Side-chain replacements in a minibinder against a lactoylglutathione lyase family enzyme

The target was a catechol 2,3-dioxygenase-like enzyme of the lactoylglutathione lyase family from Pseudomonadota, or possibly one domain of it.

Target sequence: MRITGIDHVVLLVTDIDRMIDFYTVVLGCQVEHSQDDIGLVHLRAGTSLIDLVDRAGTLGARSPDDAGPGRNLDHICLRVEAFDPDAVRAELAVHGIECDPSAQRFGSTGQGHSLYLWDVEGNGIELRA

The site centred on a target helix bearing charged Asp17, Arg18 and Asp21 and nonpolar Ile20, Val25 and Val26. Ser34 and Asp36 formed one flank, and Val94, His95 and Gly96 the other.

Starting minibinder, 63 residues: QKRKAKYLLIATIEGQTLEFPIYSKKSLEDYFTRIYHANKDKMSPEERRAIEEQAKKYGISLD

Predicted starting complex, target first:
Amino acid sequence: MRITGIDHVVLLVTDIDRMIDFYTVVLGCQVEHSQDDIGLVHLRAGTSLIDLVDRAGTLGARSPDDAGPGRNLDHICLRVEAFDPDAVRAELAVHGIECDPSAQRFGSTGQGHSLYLWDVEGNGIELRA
Amino acid sequence: QKRKAKYLLIATIEGQTLEFPIYSKKSLEDYFTRIYHANKDKMSPEERRAIEEQAKKYGISLD
Repeated sequence: MRITGIDHVVLLVTDIDRMIDFYTVVLGCQVEHSQDDIGLVHLRAGTSLIDLVDRAGTLGARSPDDAGPGRNLDHICLRVEAFDPDAVRAELAVHGIECDPSAQRFGSTGQGHSLYLWDVEGNGIELRA
Repeated sequence: QKRKAKYLLIATIEGQTLEFPIYSKKSLEDYFTRIYHANKDKMSPEERRAIEEQAKKYGISLD
């Protein structure tokens, strides 16, 4: 077996509409597909999806609330086309989001600058090239 | 059934217009407030008035 990439990640969310708005307004993702009857929204993130699943919906209710030792996923890292850390920080500031200056970090393309922020439900997001 | 945006946020800043379909009233309030206060010094009086009137139409206080 040879894995070729991450097809999607799934976020269990409390307020799906606020989460859609964050990922679309702030990060420029697009709603590619939705299945409102089960509380599922698919956000396009390049070659992958970010899925939002309403915890109160039919699909979300199947997930155990206390399946483990708490927060197990620290953050996701998204790649940004033509990533310029200063330009991205300025763009986030237009949306009222302040973040620390970029720092050099290791990722799938090697060493490079990245930025951290949090979504409206406190999930960590890293942005890089 | 497909989910649809319930609101539209429109802001013009230094002649550049941003349009955001919005799904949550809470988001609409947050992003109106954030965009206005972060950029009001860069907006013309006309651009500020336009976003203020839009916020009033939705019943949103910009502080």

All structures and effects were computed by a predictive model rather than measured. Each round modified the incumbent, the best design up to that point.

1. L8P with I35F was predicted to bind worse than the starting design. Neither position contacted the target steadily before or after, although binder Phe20 lost its contact with target Val25. Proline lacks a backbone amide hydrogen and may have disturbed the binder's first strand.

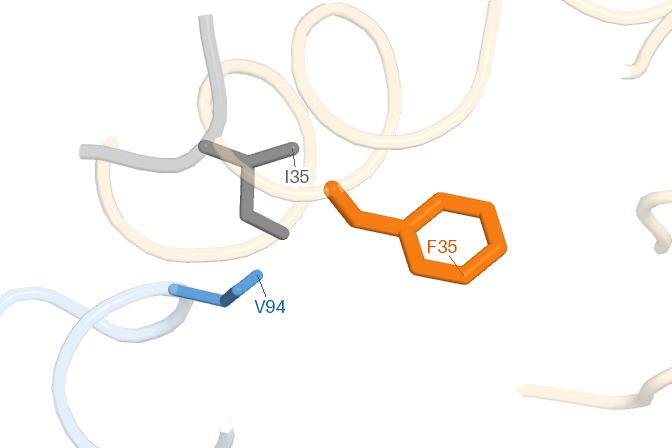
I35F near target Val94, with the old side chain gray, the new one orange and target residues blue. Only one of the repeated predictions is pictured each time, with dashes for its possible hydrogen bonds; the discussion ignores those that don't recur across predictions.

2. T12K with Y23D was expected to reduce affinity sharply. Binder Thr12, in the first strand, had no steady contact, but loop residue Tyr23 had rested against target Asp17, Ile20 and Val31. The variant could not be placed reliably, plausibly because a short, negative side chain had replaced a broad ring beside target Asp17 and Asp21.

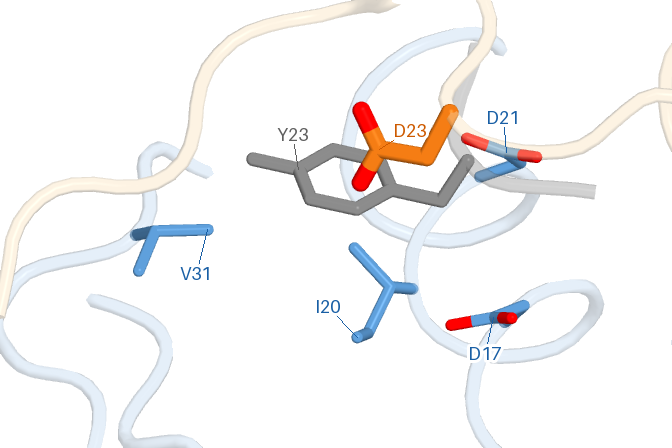
Y23D with target Asp17, Ile20, Asp21 and Val31.

3. L8P with Y31L was predicted to be severely damaging. Tyr31, in the binder's first helix, had lain against target Asp21 and Val26, and no dependable binding geometry emerged for the variant. The drop exceeded that of round 1, which shared L8P, suggesting a cost for losing the aromatic ring.

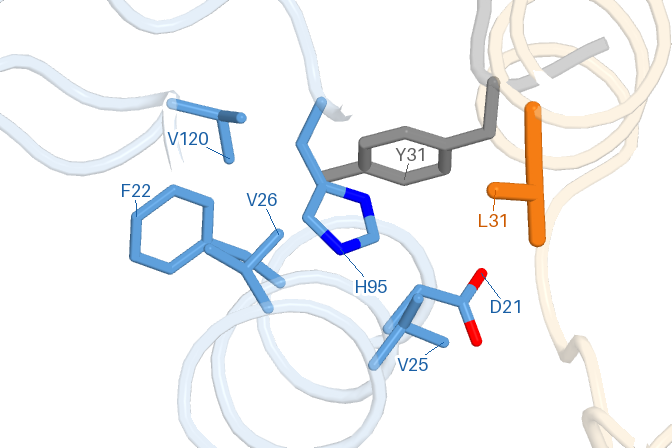
Y31L with target Asp21, Phe22, Val25, Val26 and His95.

4. D30E with R34L was expected to enhance affinity, and this design became the incumbent. In the binder's first helix, Glu30 kept the salt bridge to target Arg18, while Leu34 touched target Gly96 where arginine had touched both His95 and Gly96. Binder Asn39 gained a hydrogen bond to the backbone of target Val94. The longer acid or the compact leucine may have seated the helix better, but their effects were not separated.

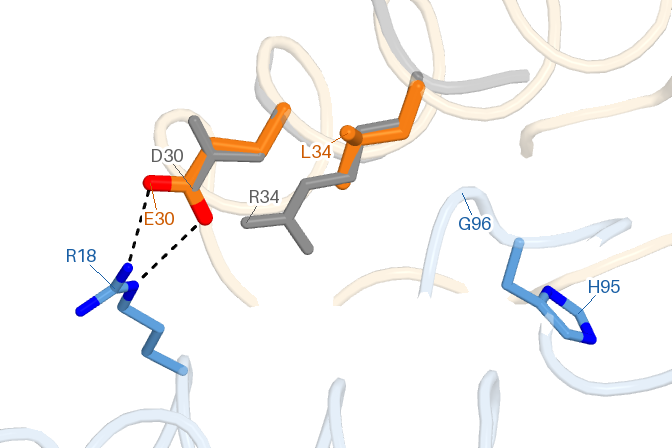
R34L and D30E with target Arg18, His95 and Gly96.

5. E30R with I35F was predicted to be damaging. Binder Arg30 exchanged the salt bridge with target Arg18 for hydrogen bonds to the backbone of target His95 and Gly96. Binder Phe35 made no steady contact where isoleucine had grazed target Val94 and His95, and binder Asn39 lost its bond. The new bonds apparently did not repay these losses.

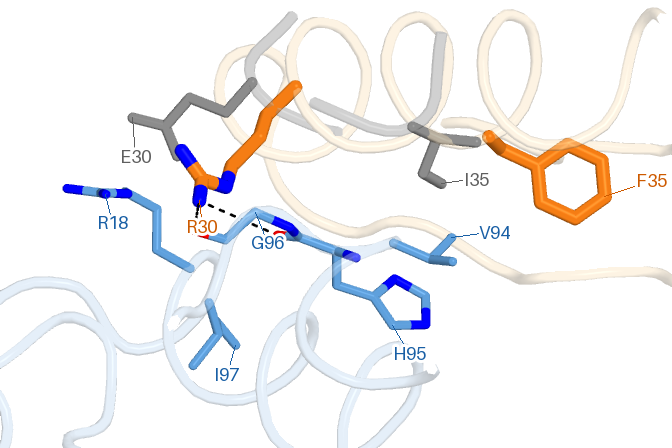
E30R and I35F with target Arg18, Val94, His95 and Gly96.

6. The S27T and N39M variant was predicted to bind far worse. In the binder's first helix, Thr27 preserved serine's hydrogen bond to target Asp21, but the Met39 side chain could not donate one to target Val94. Binder Phe20 also parted from target Val25 and His95. The missing amide or threonine's extra methyl group could have shifted the fit.

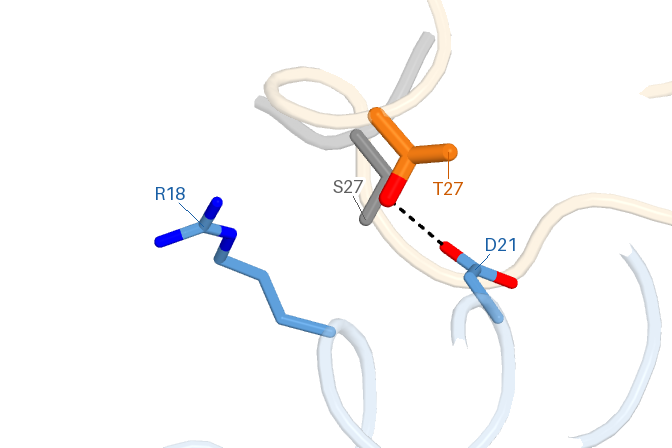
S27T with target Arg18 and Asp21.

7. R3Y with K26Q was expected to reduce affinity. Binder loop residue Arg3 had formed salt bridges with target Asp17 and Asp36, whereas tyrosine lay against target Ile16, Asp36, Gly39 and Val41 and hydrogen-bonded to Asp54. Binder Gln26 removed a positive charge close to target Arg18. Losing the salt bridges probably outweighed both that relief and the new packing.

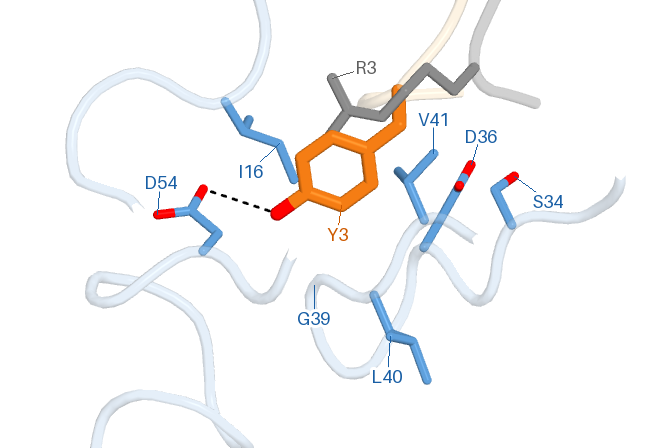
R3Y with target Ile16, Asp36, Gly39, Val41 and Asp54.

8. Y23H with Y31W was predicted to bind worse. Binder His23 added a hydrogen bond to target Asp21 but no longer reached Val31. Binder Trp31 kept contact with target Val26 while trading Asp21 and Val25 for Phe22, His95 and Ile97. Tyrosine seemed the better-sized ring at one or both positions.

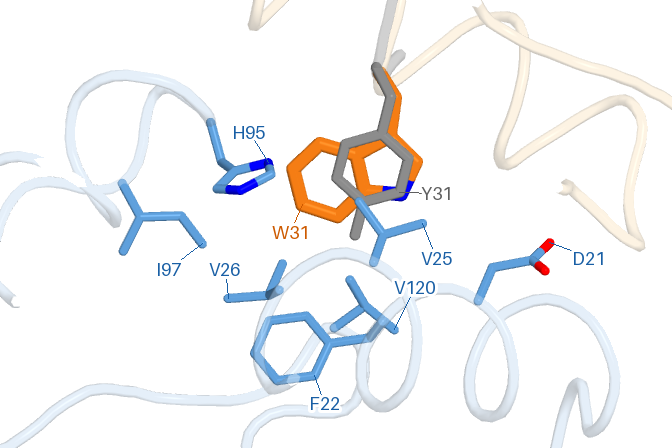
Y31W with target Asp21, Phe22, Val25, Val26, His95 and Ile97.

9. E30A with Y31G was predicted to be highly damaging. Neither small residue held a steady contact, so the salt bridge to target Arg18 and the packing against target Asp21, Val25 and Val26 disappeared together. Flexible glycine may also have destabilized the binder helix.

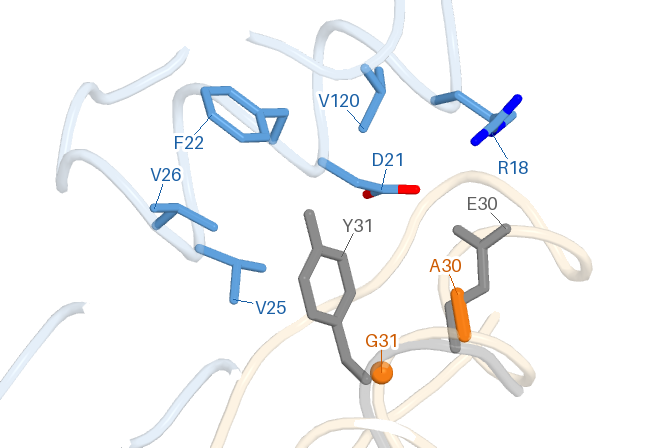
Y31G and E30A with target Arg18, Asp21, Val25 and Val26.

10. Q1K with N39I was expected to reduce affinity. Binder Lys1 formed a backbone-to-backbone hydrogen bond with target Asp36, which glutamine had only brushed, while binder Ile39 lost the bond to target Val94. As in round 6, a nonpolar side chain appeared to be a poor substitute for an amide facing the target backbone.

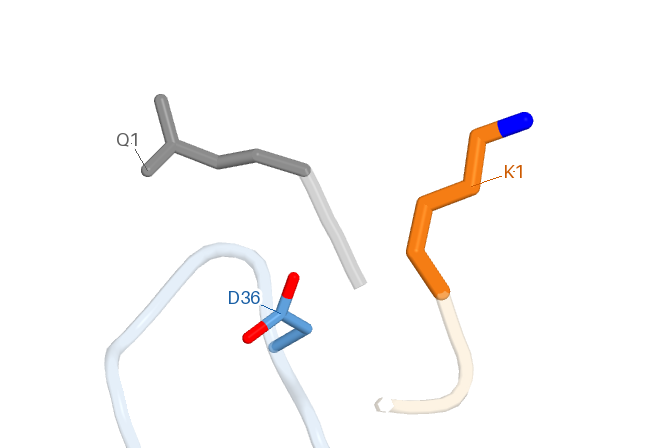
Q1K with target Asp36, the old binder laid onto the new pose.

11. Combining Y23D and Y31L was expected to reduce affinity greatly. The two binder tyrosines had covered target Ile20, Val25, Val26 and Val31, and without them no credible complex was modelled. This agreed with rounds 2 and 3 and suggested that these nonpolar patches needed large rings.

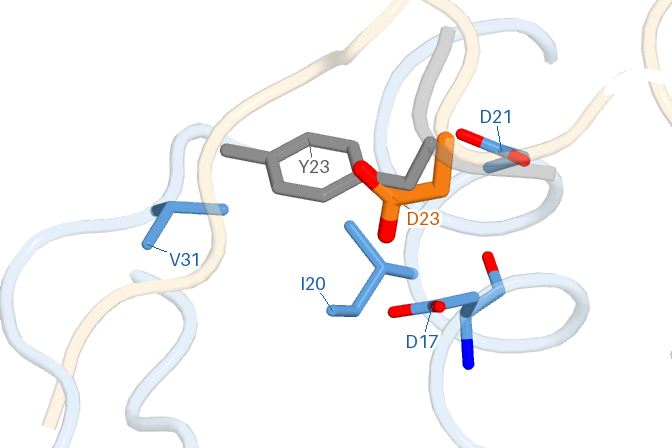
Y23D with target Asp17, Ile20, Asp21 and Val31, the variant laid onto the earlier design's pose.

12. L8E with F20H was predicted to be advantageous, and both replacements were carried forward. In the binder's second strand, His20 kept phenylalanine's contact with target Val25 and replaced its packing against target His95 with a hydrogen bond. Binder Ile35 also settled against His95. A polar ring plausibly suited this mixed surface, although binder Glu8, which like leucine made no steady contact, may have contributed indirectly.

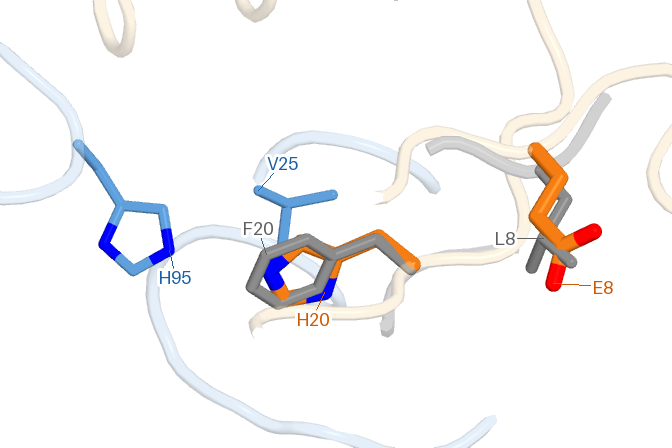
F20H and L8E with target Val25 and His95.

13. H20L with I35D was predicted to bind far worse than the new incumbent. Binder Leu20 lost the hydrogen bond to target His95 and only grazed Val25, while binder Asp35 gave up isoleucine's contact with His95. The bond from binder Asn39 also vanished, suggesting a general loosening of this flank.

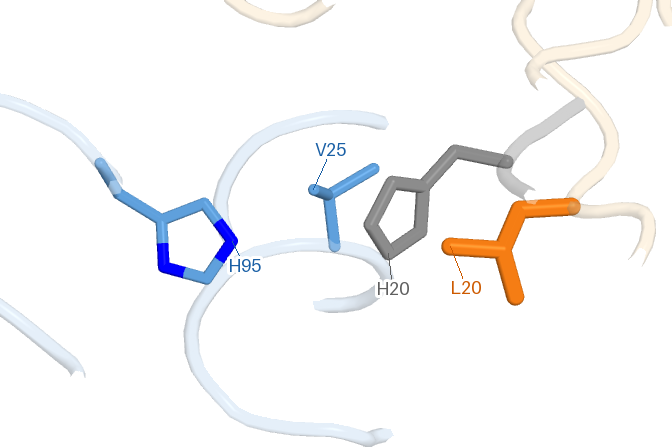
H20L with target Val25 and His95.

14. Y31V with L34H was predicted to be strongly damaging. Binder Val31 reached only target Val25, losing Asp21 and Val26. Binder His34 gained a hydrogen bond to the backbone of target His95, but binder Ile35 and Asn39 lost their contacts. Valine was probably too short to stand in for tyrosine.

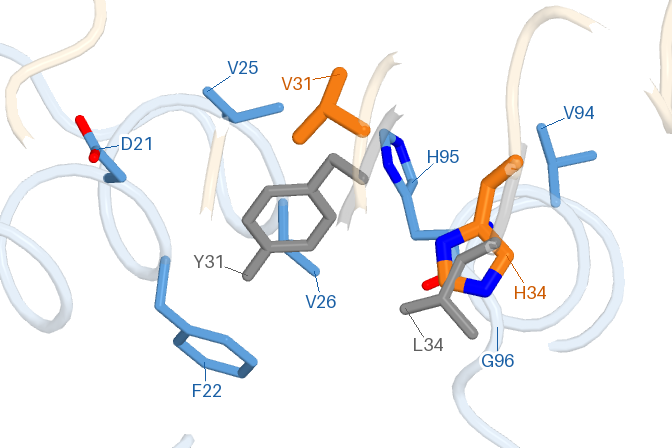
Y31V and L34H with target Asp21, Val25, Val26, His95 and Gly96.

15. H20F with I35F was expected to reduce affinity markedly. Binder Phe20 still touched target Val25 but lacked the hydrogen bond to His95. Binder Phe35 left target His95 and only skimmed Val94, and binder Asn39 lost its bond. Every variant carrying I35F had fared worse, suggesting a poor fit for the ring, though it was never tested alone.

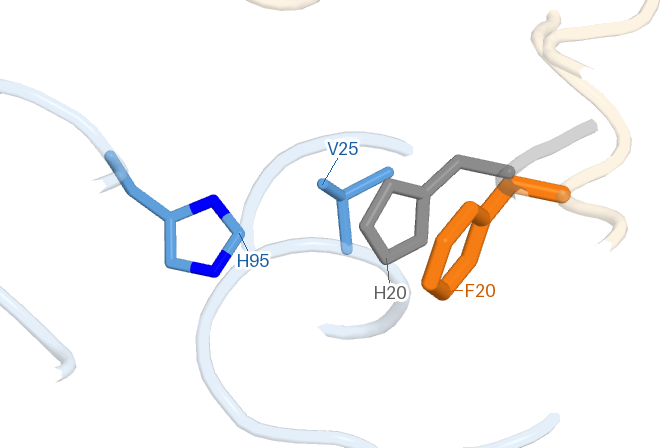
H20F with target Val25 and His95.

16. The Y23H and E30P variant was predicted to bind much worse. Binder His23 again gained a hydrogen bond to target Asp21 and lost Val31. Binder Pro30 removed the salt bridge to target Arg18 and probably distorted the helix. A new salt bridge between binder Lys26 and target Asp15 evidently did not compensate.

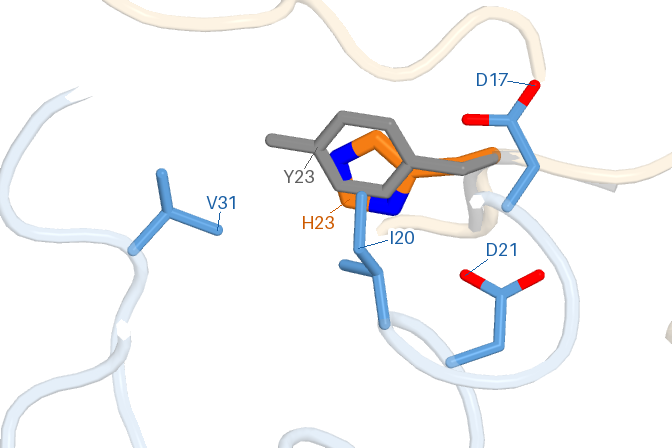
Y23H with target Asp17, Ile20, Asp21 and Val31.

17. S24R with K26Y was predicted to be severely damaging. Binder loop residue Ser24 had sat against target Asp17 with a backbone hydrogen bond to Asp21, and binder Lys26 had lain along target Arg18. Bulkier side chains may have crowded this close approach, but the variant's placement was too uncertain to show it.

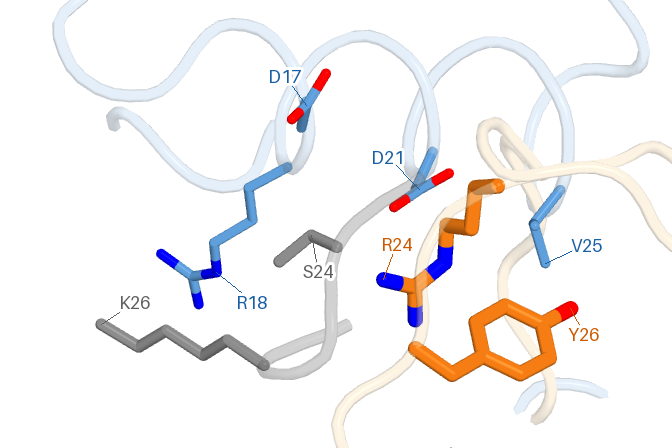
S24R and K26Y with target Asp17, Arg18, Asp21 and Val25, the variant laid onto the earlier design's pose.

18. R3V with K6N was expected to reduce affinity steeply. Valine could not reproduce the salt bridges from binder Arg3 to target Asp17 and Asp36, and no reliable complex was obtained. Binder Lys6, in the first strand, had no steady contact in the incumbent, but losing its charge may have further weakened attraction to this acidic patch.

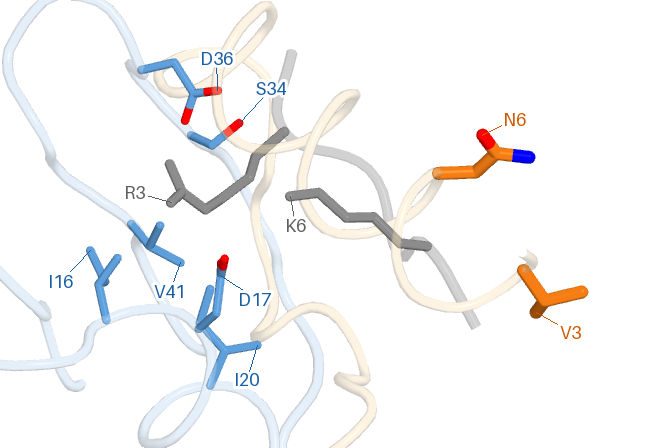
R3V and K6N with target Asp17, Ser34 and Asp36, the variant laid onto the earlier design's pose.

The best design came from round 12 and carried L8E, F20H, D30E and R34L. It was predicted to bind far better than the starting design, and its interface was modelled with confidence.

Final sequence: QKRKAKYELIATIEGQTLEHPIYSKKSLEEYFTLIYHANKDKMSPEERRAIEEQAKKYGISLD

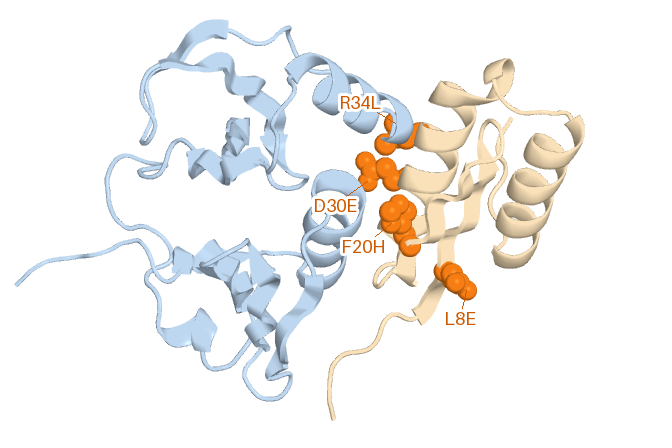
The whole final complex, with the target pale blue, the binder pale orange and side chains that differ from the start as orange spheres.

Overall, the predictions favored tyrosines at binder positions 23 and 31, covering nonpolar surface on either side of target Asp21, with small Ser24 and Ser27 supplying hydrogen bonds to that aspartate. They also favored complementary charges, with binder Arg3 facing target Asp17 and Asp36 and an acid at binder position 30 facing target Arg18. Around target Val94, His95 and Gly96, the preferred binder combined hydrogen bonds from His20 and Asn39 with aliphatic packing from Leu34 and Ile35.

Because replacements came in pairs, these individual preferences remained inferences. The predictions argued against shrinking either tyrosine, removing the charge at binder position 3 or 30, placing nonpolar residues at 39, adding bulk at 24 and 26, or putting a ring or an acid at 35. They also disfavored proline in the binder's first strand and proline or glycine in its first helix.